# Reading a nanobody interface with peroxiredoxin

The target is peroxiredoxin: MDLAGRRFGLMLSTDPAHPNLQTAIGLSSAALTRGADVYLYLIDDGVAAVEDPRVQGLAERGAKLFVCAYGCQKRRLPLSERATNCGLVVLTDVINGTERFLALN

The starting nanobody, numbered sequentially along its chain: EVQLVESGGGLVQAGGSLRLSCAASGFTFADDAMGWYRQAPGKQRVVVASINSIMITEYPDSVKGRFTISRDNAKNTVYLQMNSLKPEDTAVYYCAKYETSEDKEVPHWGQGTQVTVSS

Every structure and effect described here comes from a computational prediction of the interface, not from a measurement.

## CDR3 and CDR2 along the target's helical surface

What does the binder mutation Thr100Gly do to the predicted strength of the complex? Nothing notable. In CDR3, Thr100 rests against target Val89, which glycine only grazes. That contact seems to contribute little, and the starting design remains the running best.

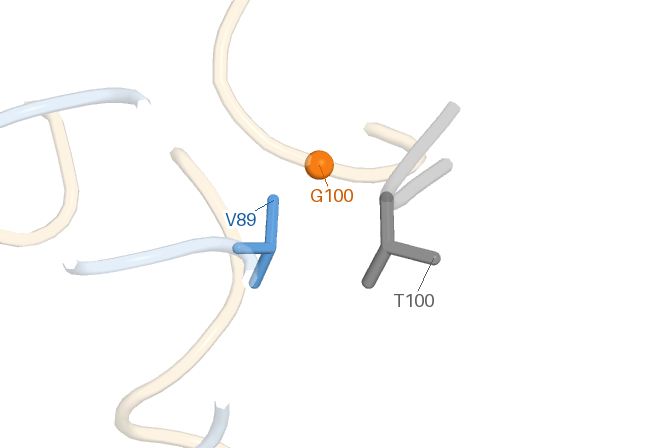
Thr100Gly beside target Val89, with the old side chain in gray, the new residue in orange and the target in blue. Throughout, dashed lines are the polar contacts of just the one model drawn; a bond that most other predictions lack is treated as absent in the text.

Do Ser53Met and Glu102Asn together make this a weaker binder? Yes, far weaker in the prediction. Ser53 in CDR2 touches target Val90 and hydrogen-bonds to target Asp93, while Glu102 in CDR3 has no stable partner. The variant cannot be placed reliably on the target. Methionine lacks serine's hydroxyl, a plausible cause, but the two mutations are not separated.

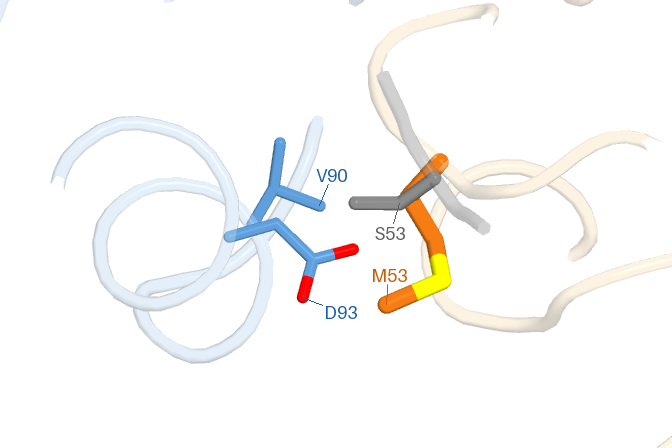
Ser53Met with target Val90 and Asp93.

Does Asn52Gly with Ile54Phe impair binding? Yes, predicted binding is severely impaired. In CDR2, Asn52 only brushes target Asp93, but Ile54 nestles among target Tyr39, Phe66, Asp93 and Val94. No dependable arrangement emerges for the variant. The phenyl ring may fit this largely hydrophobic site poorly, glycine may loosen the loop, or both.

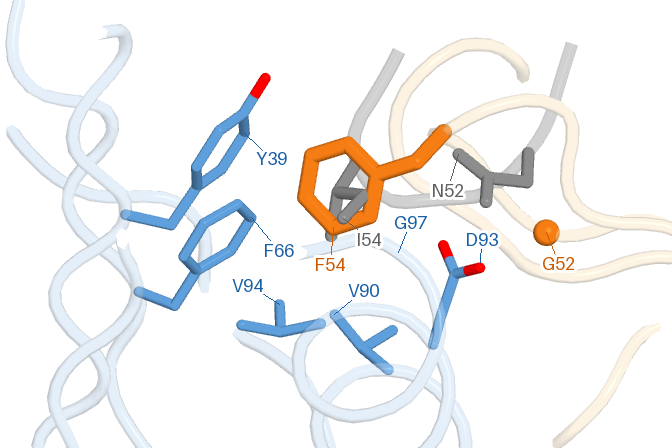
Asn52Gly and Ile54Phe among target Tyr39, Phe66, Asp93 and Val94.

## CDR1 and the target's backbone

What do Asp31Glu and Asn52Glu do to the modelled complex? They weaken it greatly, leaving its geometry uncertain. Asp31 in CDR1 hydrogen-bonds to the backbone of target Gly87 and leans on target Val89. A longer side chain might misplace that bond, while glutamate at binder position 52 could be repelled by target Asp93.

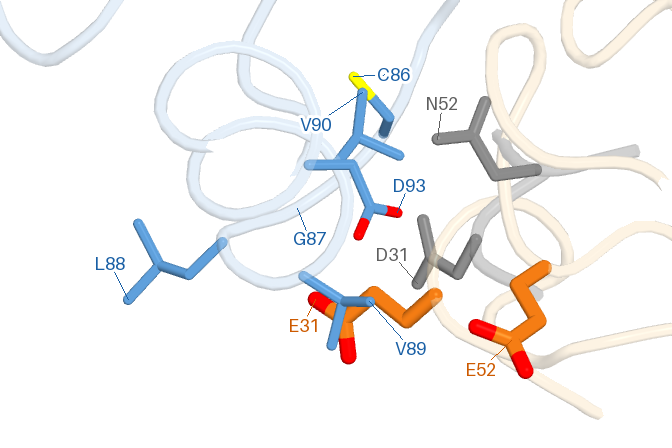
Asp31Glu and Asn52Glu near target Gly87, Val89 and Asp93.

Might Asp31Ala alone make the nanobody a weaker binder? Yes, a much weaker one is predicted, with no settled position on the target. Alanine's methyl group cannot hydrogen-bond to target Gly87, which suggests that the starting design depends on this polar contact.

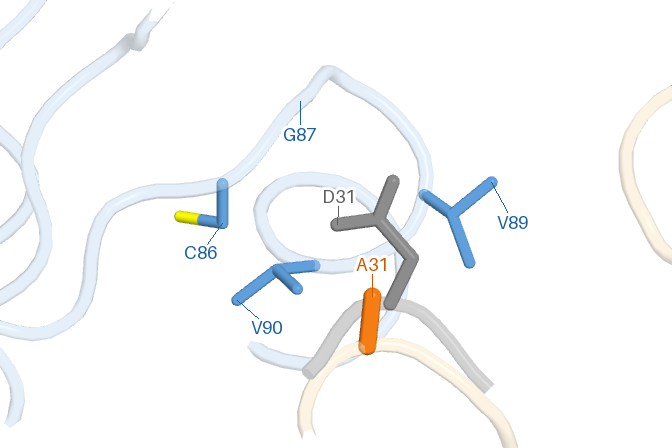
Asp31Ala beside target Cys86, Gly87, Val89 and Val90.

Does Asp31Arg impair binding to the target? Yes, computed binding drops sharply, and the new contacts are again uncertain. Arginine is long, positive and a hydrogen-bond donor, so it probably cannot stand in for a short acceptor at the backbone of target Gly87.

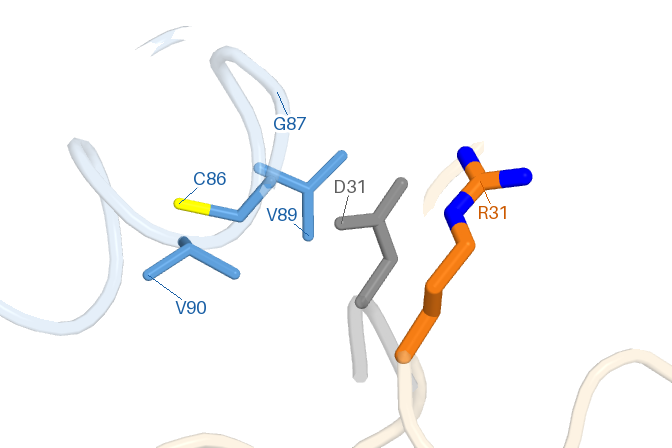
Asp31Arg beside target Cys86, Gly87, Val89 and Val90.

## CDR2 against the target's strands

What does Ile56Arg do to the strength of the complex? It is predicted to weaken it greatly. Binder Ile56 lies against target Arg7 and Gly97, whereas the arginine variant finds no convincing placement. Trading a hydrophobic contact for a positive charge next to another arginine is a likely cause.

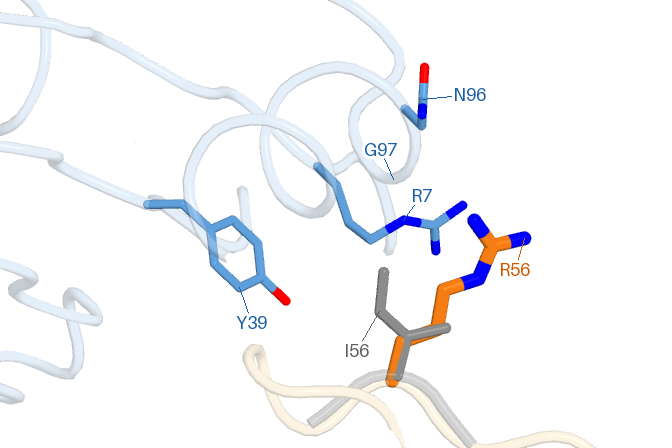
Ile56Arg near target Arg7, Tyr39, Asn96 and Gly97.

Would Ile54Tyr make this a weaker binder? Yes, far weaker by prediction. Isoleucine's fit against target Tyr39, Phe66, Asp93 and Val94 gives way to a complex too uncertain to interpret. Here position 54 changes alone, suggesting that the site suits a compact aliphatic group better than a large ring with a polar tip. The starting design is still the running best.

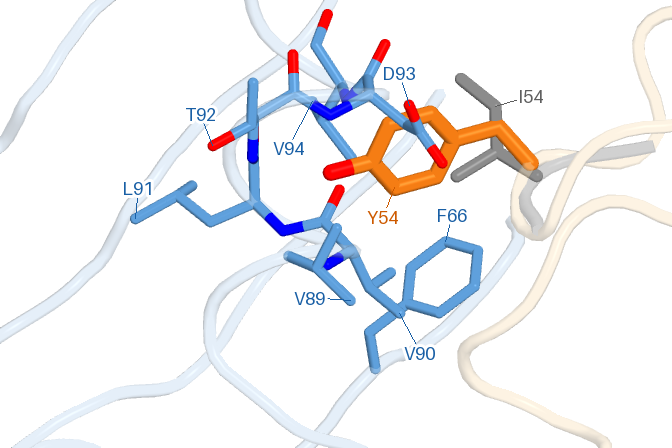
Ile54Tyr, laid onto the earlier design's pose, with target Phe66, Asp93 and Val94.

Does Met55Trp impair binding? No, it greatly improves predicted binding. Binder Met55 contacts target Lys64; tryptophan keeps that contact and also reaches target Phe66. Its broad indole ring probably covers both the lysine's hydrocarbon stem and the neighbouring aromatic ring, burying more nonpolar surface. This variant becomes the running best.

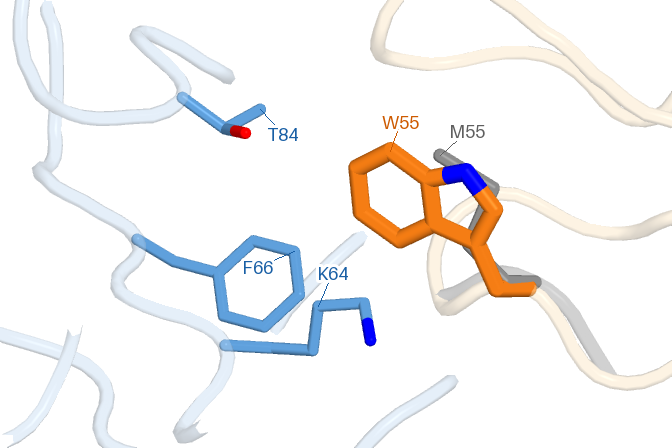
Met55Trp with target Lys64, Phe66 and Thr84.

## The flanks of CDR3

What do Glu99Leu and Pro107Ser do to the modelled complex? They strengthen it. Neither binder position holds a steady contact with the target before or after, but binder Ser101 gains a hydrogen bond to target Asp93. The effect may be indirect: removing a charge and a rigid proline could let CDR3 settle differently. Neither mutation can be credited alone, and both join Trp55 in the running best.

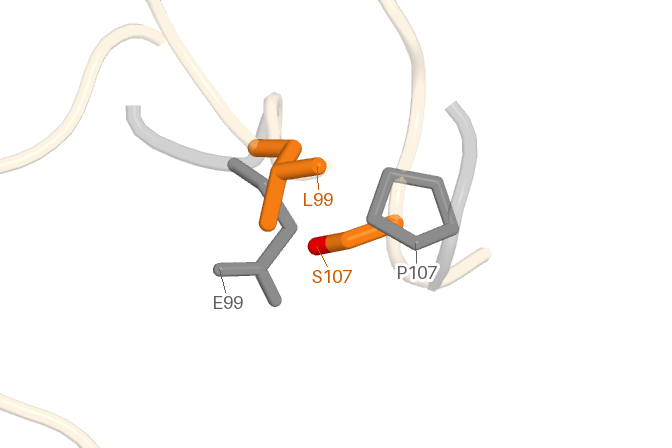
Glu99Leu and Pro107Ser, with no target residue close enough to be drawn.

## CDR1 and CDR2 across the strands and helical surface

Do Ala30Ser and Ser53Met make the running best a weaker binder? Yes, much weaker in the prediction, and its placement becomes unreliable. Ala30 in CDR1 only skims target Thr84, Asn85 and Val90, whereas binder Ser53 touches target Val90 and bonds to target Asp93. Suspicion again falls on replacing that small hydrogen-bonding residue with methionine, although this mutation again has a companion.

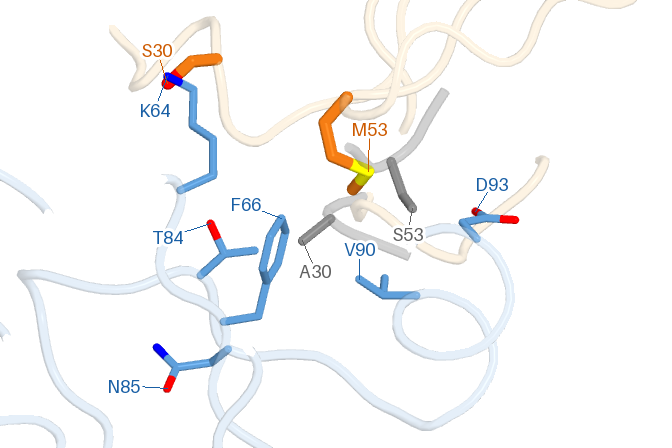
Ala30Ser and Ser53Met near target Thr84, Asn85, Val90 and Asp93.

Does Ile56Gln impair binding? Yes, predicted binding is impaired. Glutamine forms a hydrogen bond to the backbone of target Gly97 but gives up isoleucine's close fit against target Arg7 and Gly97. A polar group must shed water to make such a bond, so the gain may not repay the lost packing. Isoleucine stays.

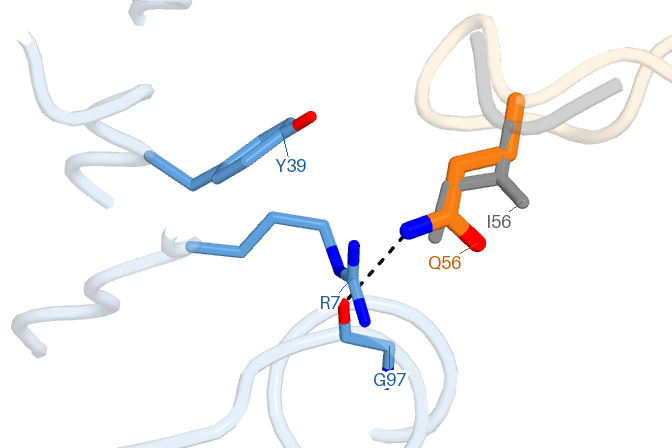
Ile56Gln with target Arg7, Tyr39 and Gly97.

What does Ile56Arg do to the complex when made in the present running best? It greatly weakens computed binding. This time the contacts can be read: the new arginine touches target Arg7, bringing two positive charges together, and the contact with target Gly97 is gone. Repulsion on top of lost hydrophobic packing would explain why arginine fares worse than glutamine.

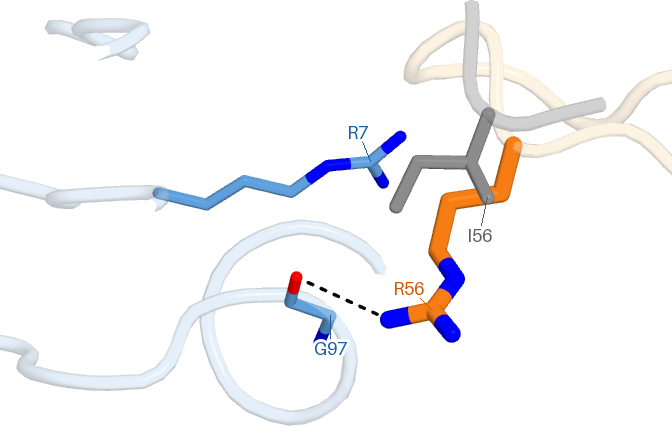
Ile56Arg beside target Arg7 and Gly97.

Might Ala30Val with Asp32Ser make a weaker binder? Not weaker; it is predicted to be stronger, in fact. In CDR1, Val30 keeps alanine's light contacts and adds another with target Cys86, while position 32 has no lasting partner in either form. Meanwhile, binder Asp31 loses its hydrogen bond to target Gly87, and binder Ser53 no longer presses on target Val90. The contacts do not explain the improvement. Both mutations pass into the running best.

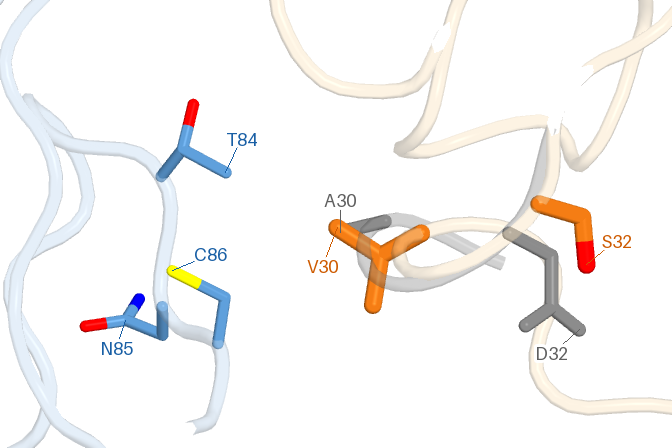
Ala30Val and Asp32Ser near target Thr84, Asn85 and Cys86.

## The loops around target Val89 and Asp93

Does Asp31Pro with Ser101Thr impair binding? No; predicted binding is left about as it was. Binder Pro31 rests on target Val89 as aspartate does, and binder Thr101 keeps the hydrogen bond to target Asp93 while adding some packing against it. Aspartate may be replaceable here because its bond to target Gly87 is already absent, though the two mutations could also offset each other. The running best is unchanged.

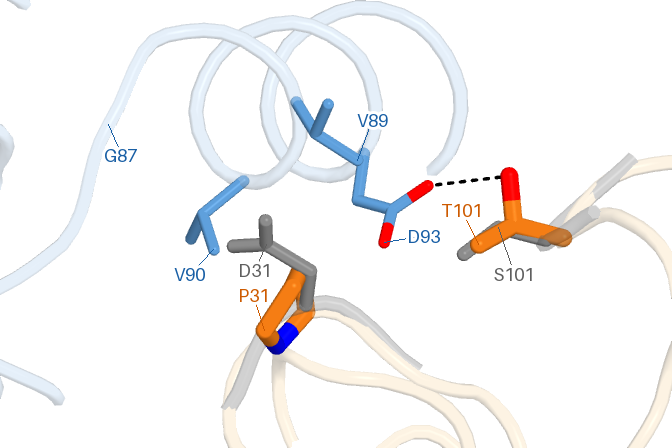
Asp31Pro and Ser101Thr with target Gly87, Val89, Val90 and Asp93.

What do Ser53Leu and Ile54His do to the predicted strength of the complex? They weaken it greatly, and no trustworthy bound structure results. Leucine cannot reproduce serine's hydrogen bond to target Asp93, and histidine brings a polar ring to the place where isoleucine meets target Tyr39, Phe66, Asp93 and Val94. Either CDR2 mutation could be responsible, and neither is kept.

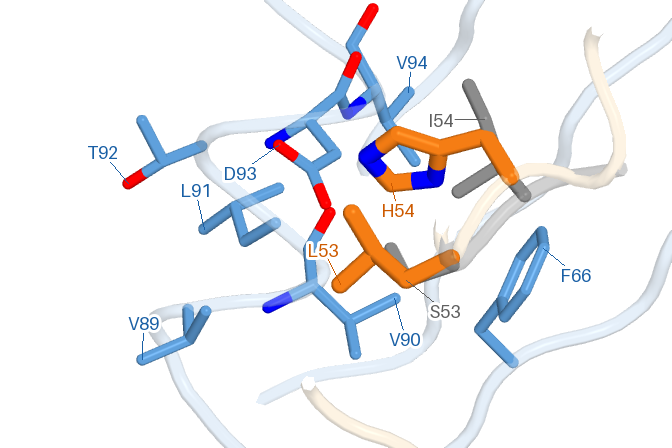
Ser53Leu and Ile54His, laid onto the earlier design's pose, with target Phe66, Val90, Asp93 and Val94.

## The whole interface

The best design of the series carries Ala30Val, Asp32Ser, Met55Trp, Glu99Leu and Pro107Ser. Its interface is modelled with confidence, and its predicted binding is far better than that of the starting design.

Its sequence is: EVQLVESGGGLVQAGGSLRLSCAASGFTFVDSAMGWYRQAPGKQRVVVASINSIWITEYPDSVKGRFTISRDNAKNTVYLQMNSLKPEDTAVYYCAKYLTSEDKEVSHWGQGTQVTVSS

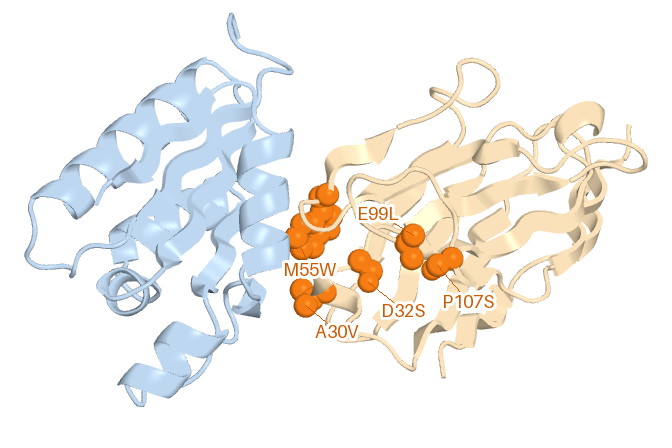
The final complex, with the target in pale blue, the binder in pale orange and the side chains that differ from the start as orange spheres.

The predictions favor a hydrophobic stretch of CDR2 at the heart of the interface. Binder position 54 suits a branched aliphatic isoleucine against target Tyr39, Phe66, Asp93 and Val94. Position 55 suits a broad tryptophan across target Lys64 and Phe66, the only gain traced to a single mutation. Position 56 suits an uncharged isoleucine against target Arg7 and Gly97.

Around this core, the favored design places small hydroxyl side chains, Ser53 and Ser101, within hydrogen-bonding reach of target Asp93, and its Glu102 bonds to target Asn96. Binder Asp31 covers target Val89 and seems most important when it also bonds to the target's backbone. Binder Val30 with Ser32, and Leu99 with Ser107, are favored as pairs despite little direct contact.

The predictions argue against tyrosine at binder position 54, and against glutamine or especially arginine at 56, beside target Arg7. They also disfavor alanine or arginine at 31 while its backbone bond is in place. Other rings at 54 and bulky nonpolar residues at 53 look best avoided too, although that evidence comes only from paired mutations.